# A nanobody against a CATRA-associated small protein

Our target is the CATRA-Associated Small Protein domain-containing protein from Actinomadura, possibly just one domain of it.

Target sequence: MERWPETSVREELLDLLNEIPRWRLPDDRWDRTEQYLRALDDALAARDIAELDAAAAGVELCCARRVTRLGEPSTVPPPEPVLERVNQLIHALEPTAPETPEDPLPEPPPVPS

Starting nanobody, numbered sequentially along the chain: QVQLQESGGGLVQAGGSLRLSCAASGRTSDIDSMGWFRKAPGKEREFVAAIIVEIDYTYYADSVKGRFAFSRDNAKNTVYLQMNSLKPEDTAVYYCVANSDFGVRLGREDYYNYWGQGTQVTVSS

A model of the two together, with the target as the first chain:
């Protein structure tokens, strides 16, 4: 049984997500990008392909080439909350390798109290 | 507030076409998404098509893909649903819907906070 979403969709999402750290956008566009990334996260949890497609389209179009405006606002790299969500989404989407006896997992450190 | 008024419904033979219109009035600048649902006798309301206005993204239910086409006229705050290759199972009351809140949950009935009164489409076999 193939993982959800199917491989081709998962790979397209990963390609998109891996580009975001290189983007430079105005602050208000980062705010909207984060909203669409949050919607992407929700769509994955709900296993809803229509919401997934719409959210991904929204993320992609936040970087969309609009006609360059005169007096273009300053652009900045992604804020930390955006990068954190992108990393969480990438981790959730990467293929789970079959459990193999490659290496034992590192022993978890004791939980501090 | 936003008010929605549908028009363009009617009776048509199977294989025929109709074009529905939905005019929005009131605080239309607040609209984030618009779309269409339908209610057939004895069935639950069903998503048909919708658009996220900001990104011009349209989404269609599988049952209507390739037959129905959604379009929008920003100058008139009006959306249209061109329905081609109509089948008897397309018979329903068609409702225009809109939402003023951000979201991408286009197929969910509870996502939309504005609903028109509906227009009847009847497709005879």
């Amino acid at each position: 049984m193939e993982r959800w979403p199917e491989t081709s969709v998962r790979e397209e999402l990963l390609d998109l997500l891996n580009e975001i750290p290189r983007w430079r956008l105005p602050d208000d566009r980062w705010d909207r990008t984060e909203q669409y990334l949050r919607a992407l996260d929700d769509a994955l949890a709900a296993r809803d392909i229509a919401e997934l497609d719409a959210a991904a389209a929204g993320v992609e179009l936040c970087c969309a080439r609009r006609v360059t405006r005169l007096g273009e606002p300053s652009t900045v790299p992604p804020p930390e909350p955006v990068l954190e969500r992108v990393n969480q989404l990438i981790h959730a989407l990467e293929p789970t390798a079959p459990e193999t006896p490659e290496d034992p997992l590192p022993e978890p450190p004791p939980v501090p109290s | 507030q936003v008010q929605l008024q549908e028009s363009g419904g009617g009776l048509v033979q199977a294989g025929g076409s109709l074009r529905l219109s939905c005019a929005a009035s009131g605080r239309t600048s607040d609209i984030d998404s618009m779309g269409w649902f339908r209610k057939a006798p004895g069935k639950e309301r069903e998503f048909v098509a919708a658009i996220i206005v900001e990104i011009d993204y349209t989404y269609y239910a599988d049952s209507v893909k390739g037959r129905f086409a959604f379009s929008r006229d920003n100058a008139k705050n009006t959306v249209y649903l061109q329905m081609n290759s109509l089948k008897p199972e397309d018979t329903a009351v068609y409702y225009c819907v809109a939402n003023s809140d951000f979201g991408v949950r286009l197929g969910r009935e509870d996502y939309y906070n504005y609903w028109g009164q509906g227009t009847q489409v009847t497709v005879s076999s």

Every structure and every change in binding here is computed, not measured.

## Where CDR3 and CDR2 meet the target's helices

We begin with p.Val104Asp, which on its own appears to disfavor binding strongly in the prediction. The binder's Val104, in CDR3, nestles among the target's Tyr36, Ala39, Glu51, Ala54 and Ala55. With aspartate, the model cannot place the binder reliably. Burying a charge in this largely nonpolar spot, beside a glutamate, is probably costly. The starting design remains the template, our best design so far and the basis for the next trial.

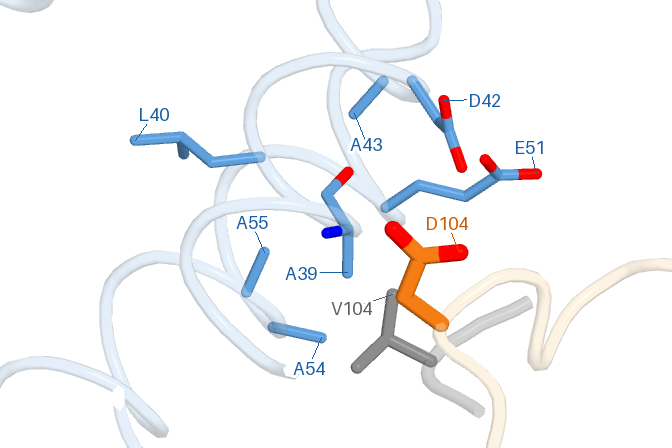
Here is p.Val104Asp, laid onto the template's pose near the target's Ala39, Glu51, Ala54 and Ala55, with the old side chain gray, the new one orange and target residues blue. Here and below, any dashes link polar atoms that lie close in one sampled model; the text follows the consensus of the predictions, so the two can differ.

The p.Ile55Val + p.Val104Ile variant is predicted to show much weaker binding than the template. The binder's Ile55, in CDR2, lies against the target's Tyr36 and Leu61. One side chain loses a carbon, the other gains one, and no dependable pose emerges. This trial cannot tell us which substitution is responsible.

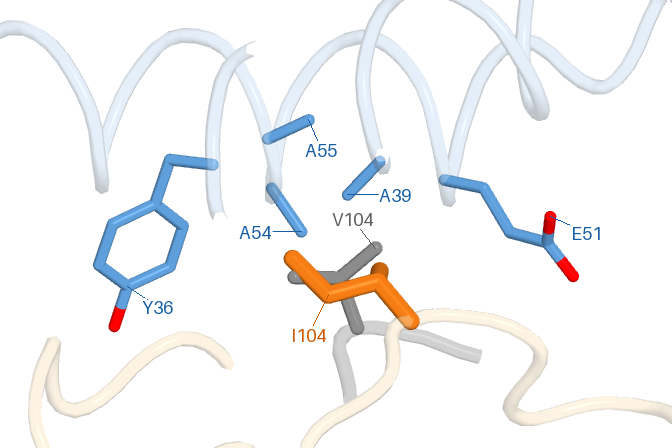
This view shows p.Val104Ile among the target's Tyr36, Ala39, Glu51, Ala54 and Ala55.

If we make p.Phe102Tyr, we expect the binder to hold the target far less strongly. Its Phe102, in CDR3, rests on the target's Arg32, Gln35 and Tyr36. Tyrosine adds only a hydroxyl, yet the pose becomes uncertain. Perhaps this site cannot accommodate a polar group on the ring.

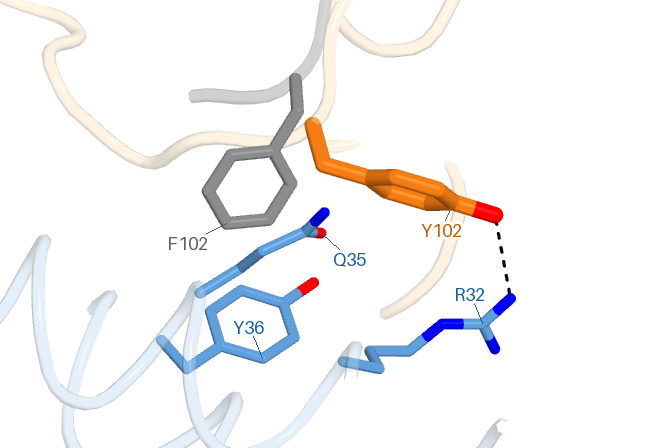
Here p.Phe102Tyr appears beside the target's Arg32, Gln35 and Tyr36.

By itself, p.Ile55Trp appears to reduce predicted binding sharply. Where isoleucine meets the target's Tyr36 and Leu61, tryptophan yields no trustworthy arrangement. Both are hydrophobic, so I would infer that shape matters here.

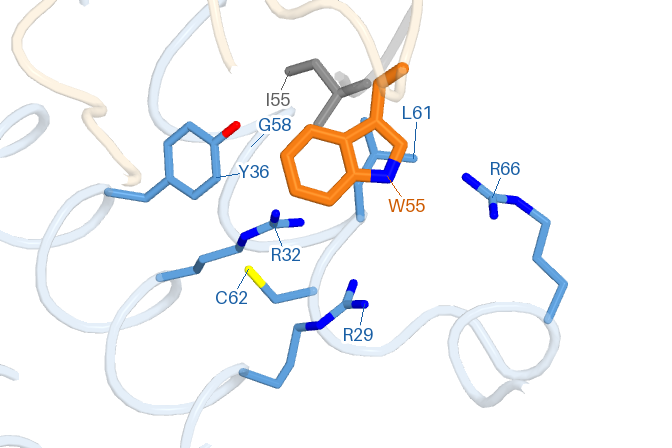
We see p.Ile55Trp with target residues including Arg32, Tyr36, Gly58 and Leu61.

The p.Phe102Leu variant should, by the model, bind much more weakly than the template. Leucine keeps the nonpolar character but gives up the flat ring that lies on the target's Arg32, Gln35 and Tyr36, and the complex no longer settles. Hydrophobicity alone seems insufficient.

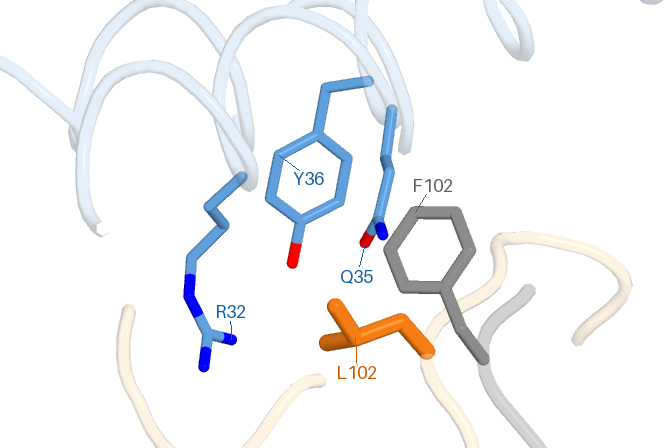
This is p.Phe102Leu next to the target's Arg32, Gln35 and Tyr36.

With p.Val104Tyr + p.Arg108His, the binder is expected to bind far less strongly. Its Arg108, also in CDR3, only grazes the target's Glu51, and the variant has no reliable pose. Tyrosine may crowd valine's alanine-lined site, and histidine largely removes a positive charge near an acid, but we cannot separate these effects.

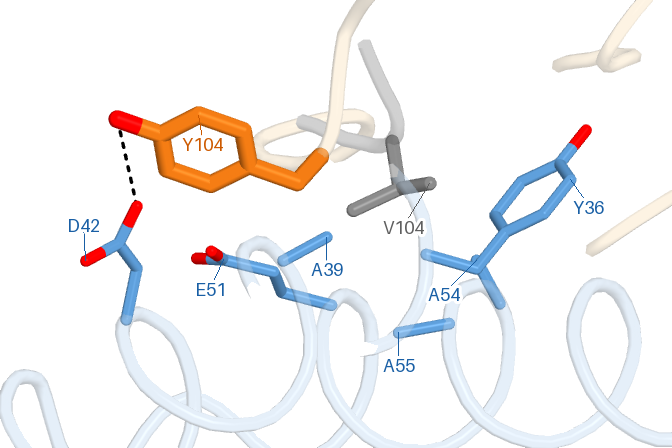
Here p.Val104Tyr is drawn with the target's Tyr36, Ala39, Asp42, Glu51, Ala54 and Ala55.

Taken together, p.Phe102Asn + p.Val104Ile appear to disfavor modelled binding heavily. Both original side chains touch the target's Tyr36. Now one is small and polar, the other larger, and the placement is uncertain. Either could be responsible.

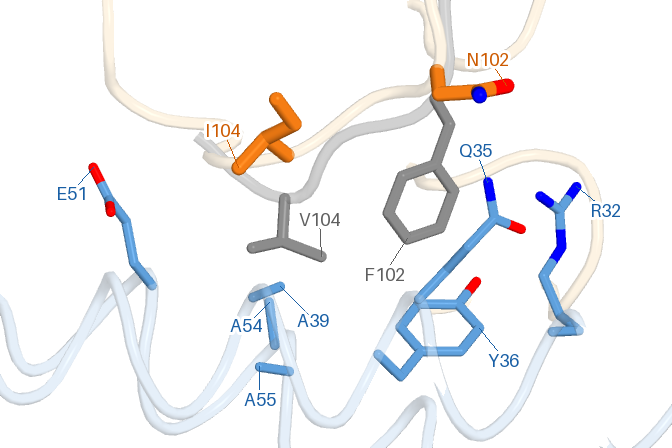
We see p.Phe102Asn + p.Val104Ile laid onto the template's pose, near the target's Arg32, Gln35, Tyr36 and Ala39.

The p.Ile52Pro variant is predicted to bind much more weakly than the template. The binder's Ile52, in CDR2, merely brushes the target's Tyr36, so that contact hardly explains why the pose becomes unreliable. Proline restricts the backbone and may distort the loop.

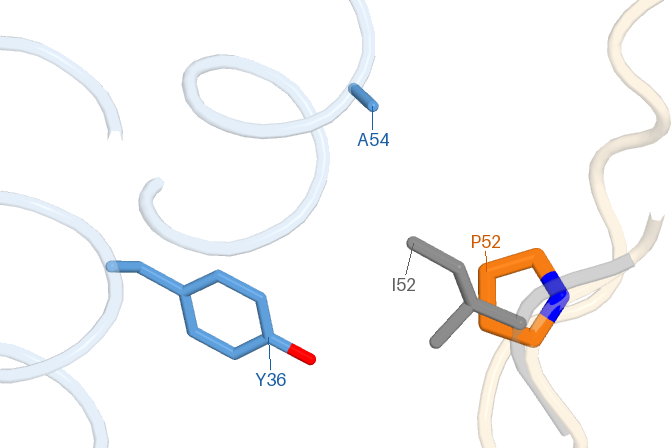
This shows p.Ile52Pro laid onto the template's pose, beside the target's Tyr36 and Ala54.

If we introduce p.Tyr59His + p.Phe102Tyr, computed binding falls steeply. The binder's Tyr59, in CDR2, covers the target's Ala50, but the variant gives no credible pose to compare. Since p.Phe102Tyr alone does the same, we learn little about histidine. The template is still the starting design.

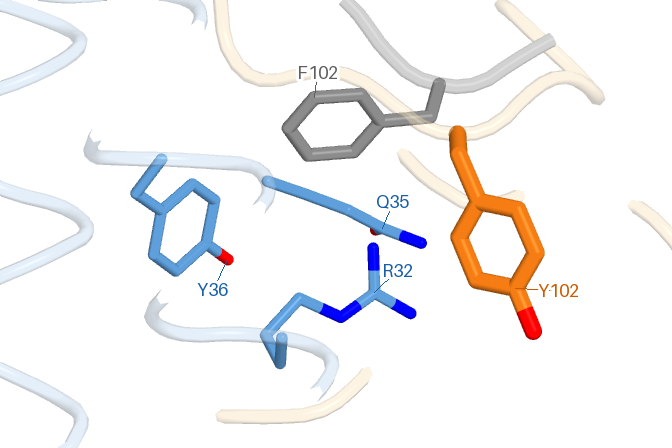
The view centres on p.Phe102Tyr and the target's Arg32, Gln35 and Tyr36.

## The acidic patch and the area around Tyr36

As a pair, p.Arg108Lys + p.Asn113Asp appear to favor binding in the prediction. Where arginine only skims the target's Glu51, lysine forms a salt bridge with Asp48, in a target loop. The binder's position 113, in CDR3, makes no lasting contact before or after. The bridge is a plausible explanation, though neither substitution is tested alone. Both enter the template.

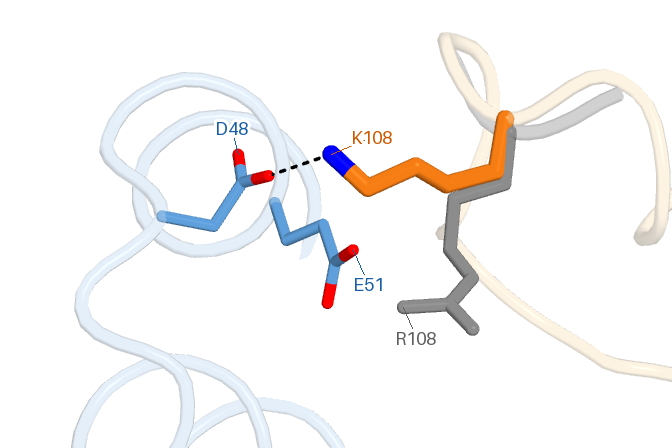
Here is p.Arg108Lys with the target's Asp48 and Glu51.

The p.Asp32Phe variant is expected to show stronger binding than this new template. The binder's Asp32, in CDR1, has no steady partner, whereas phenylalanine lightly touches the target's Arg32 and Tyr36. Meanwhile, the binder's Phe102 reaches the target's Ala39, and its Lys108 gains a salt bridge with Glu51. The ring may help mostly by settling its neighbours. We carry it forward.

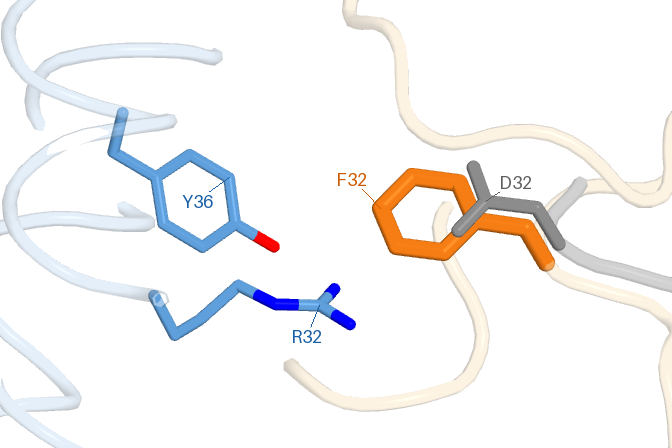
This shows the binder's p.Asp32Phe beside the target's Arg32 and Tyr36.

If we now make p.Phe102His, the binder is predicted to bind far less strongly. Phenylalanine spans the target's Arg32, Gln35, Tyr36 and Ala39, while histidine leaves the pose unresolved. Alongside tyrosine and leucine, this suggests that the site needs a ring that is also nonpolar.

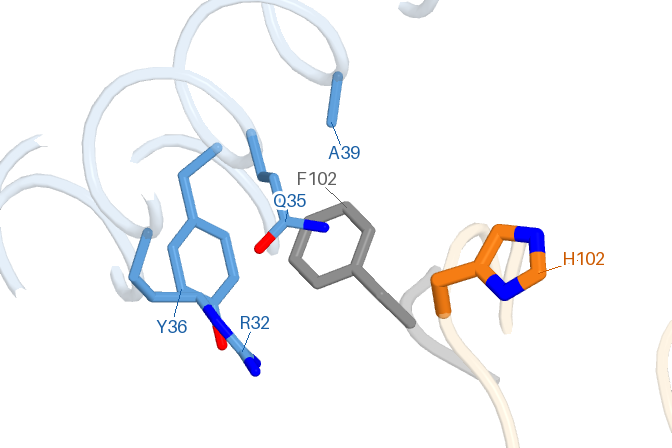
We see p.Phe102His laid onto the template's pose, by the target's Arg32, Gln35, Tyr36 and Ala39.

## The face from Ala50 to Leu61 and its neighbours

Taken on its own, p.Tyr59Met appears to improve predicted binding. Methionine sits against the target's Ala50, just as tyrosine does, and the binder's Arg105, in CDR3, adds a salt bridge to its contact with the target's Glu51. A flexible side chain may let the surfaces seat better, though that is an inference. Met59 joins the template.

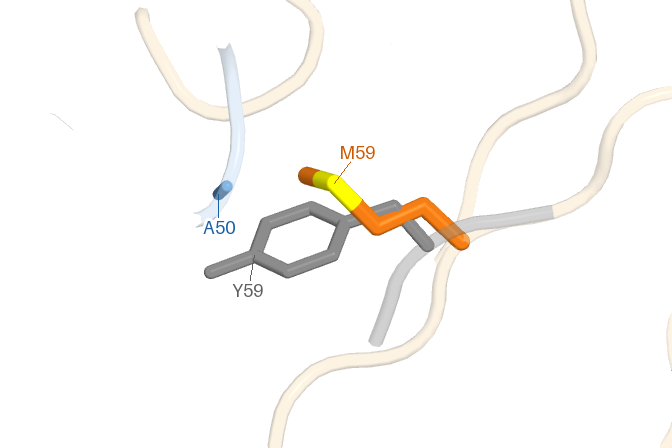
Here p.Tyr59Met is drawn with the target's Ala50.

The p.Ile55Lys variant should, in the model, bind much more weakly than the template. By now the binder's Ile55 rests on just the target's Leu61, and with lysine no reliable pose is found. A long, charged side chain probably makes a poor partner for leucine.

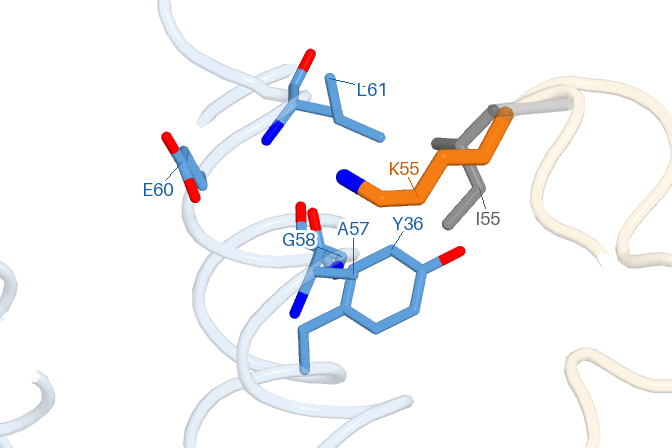
This is p.Ile55Lys laid onto the template's pose, near the target's Tyr36, Glu60 and Leu61.

If we try p.Val104Ile alone, we expect far weaker binding. Isoleucine still meets the target's Tyr36, Ala39, Glu51 and Ala54, but loses Ala55, and the binder's Met59 comes away from the target's Ala50. One extra carbon seems enough to prop the surfaces apart, which may also bear on the earlier pairs containing this substitution.

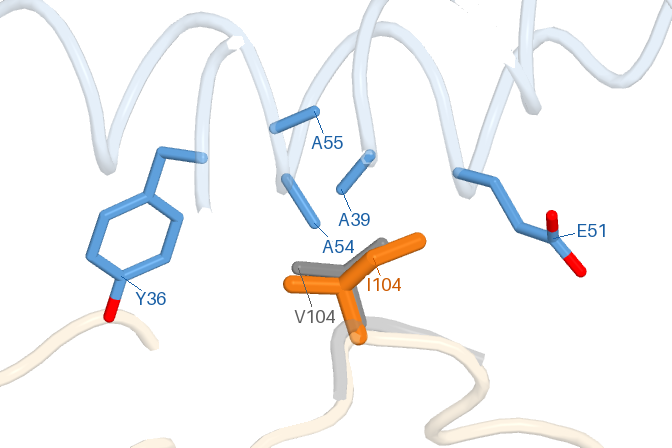
We see p.Val104Ile amid the target's Tyr36, Ala39, Glu51, Ala54 and Ala55.

On its own, p.Tyr57Trp appears to be roughly binding-neutral in the prediction. The binder's Tyr57, in CDR2, lies across the target's Asp53, Ala54 and Ala57. Tryptophan keeps these contacts and extends to Leu61. There seems to be room for the larger ring, but the added contact brings no clear gain, so the template keeps tyrosine.

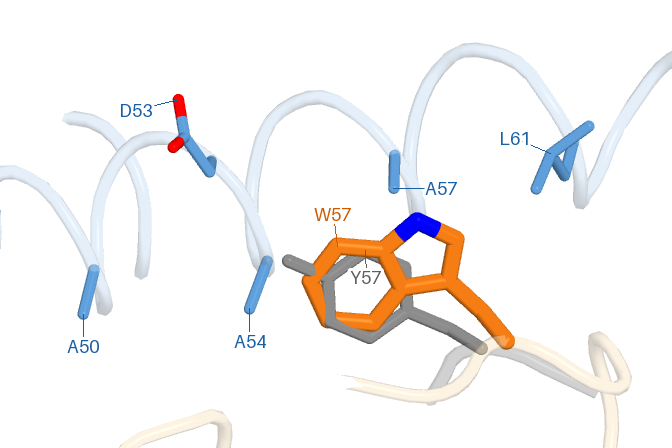
Here p.Tyr57Trp appears with the target's Ala50, Asp53, Ala54, Ala57 and Leu61.

The p.Phe32Tyr + p.Val104Phe variant is predicted to show much weaker binding than the template. The binder's Phe32 only skirts the target's Arg32 and Tyr36, while its Val104 is closely surrounded, and the variant has no dependable pose. Crowding at 104 would fit the earlier trials, but we cannot rule out the new hydroxyl.

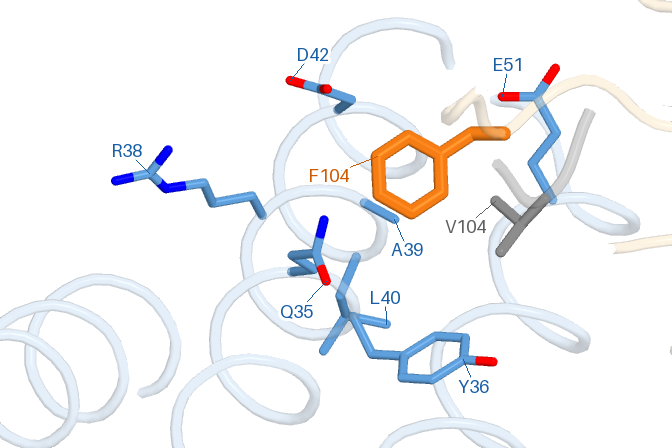
This shows p.Val104Phe laid onto the template's pose, near the target's Tyr36, Ala39, Leu40 and Glu51.

With p.Ile52Leu + p.Phe102Leu, the binder is expected to bind far less strongly. Its Leu52 loses the faint touch on the target's Tyr36. Its Leu102 keeps the target's Arg32, Gln35 and Tyr36 but misses Ala39, and the bridge from the binder's Arg105 to Glu51 disappears. This agrees with p.Phe102Leu alone on the starting design, leaving the share of p.Ile52Leu unknown.

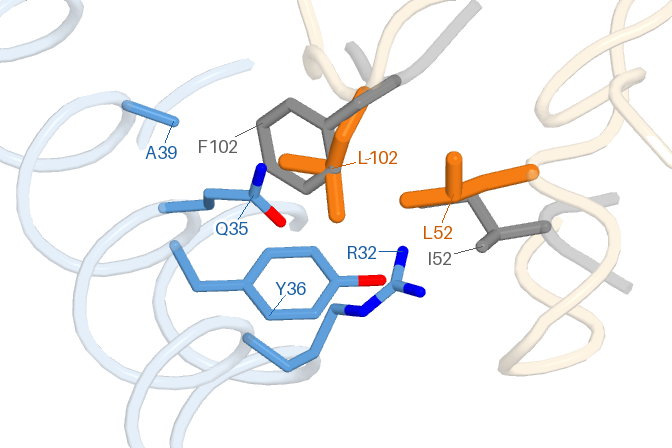
We see p.Ile52Leu + p.Phe102Leu with the target's Arg32, Gln35, Tyr36 and Ala39.

By itself, p.Ile55His appears to disfavor modelled binding strongly. Histidine keeps the target's Leu61, reaches Ala57 and forms a hydrogen bond with Tyr36. However, the binder's Glu54, in CDR2, no longer packs against the target's Arg32, and its Arg105 loses the bridge to Glu51. The local gains may come at the cost of the wider fit, so the template keeps isoleucine.

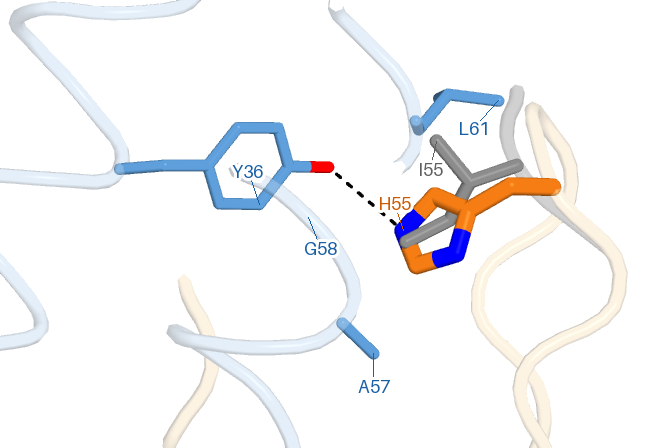
Here is p.Ile55His beside the target's Tyr36, Ala57, Gly58 and Leu61.

## The interface as a whole

The best design carries p.Asp32Phe + p.Tyr59Met + p.Arg108Lys + p.Asn113Asp. It is predicted to bind far better than the starting nanobody, with a confidently modelled interface.

Its sequence is: QVQLQESGGGLVQAGGSLRLSCAASGRTSDIFSMGWFRKAPGKEREFVAAIIVEIDYTMYADSVKGRFAFSRDNAKNTVYLQMNSLKPEDTAVYYCVANSDFGVRLGKEDYYDYWGQGTQVTVSS

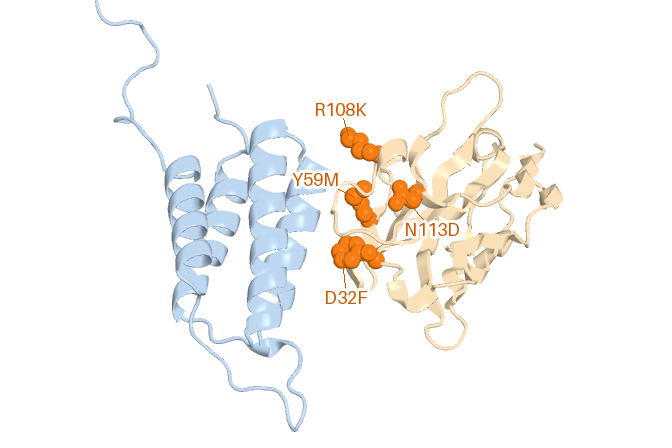
In the whole final complex, the target is pale blue, the binder pale orange, and side chains that differ from the start are orange spheres.

So what does this target want? The predictions favor a close nonpolar fit on its helices. That means valine at binder position 104 among the target's Tyr36 and nearby alanines, phenylalanine at 102 across Arg32, Gln35, Tyr36 and Ala39, and isoleucine at 55 against Leu61. Binder position 57 takes either tyrosine or tryptophan, methionine is preferred to tyrosine at 59, and phenylalanine to aspartate at 32.

Around that core, the predictions favor complementary charges. The binder's Glu54, never varied here, forms a salt bridge with the target's Arg32 and a hydrogen bond with Tyr36. Its Arg105 pairs with the target's Glu51, and its Lys108 with Asp48, the only bridge that lysine shows in the final model.

The predictions argue against charge or extra bulk at binder position 104, polar or non-aromatic replacements at 102, bulky or charged residues at 55, and proline at 52. Here the modelled gains come from lightly engaged positions around the core, and even a conservative substitution within it can be very costly.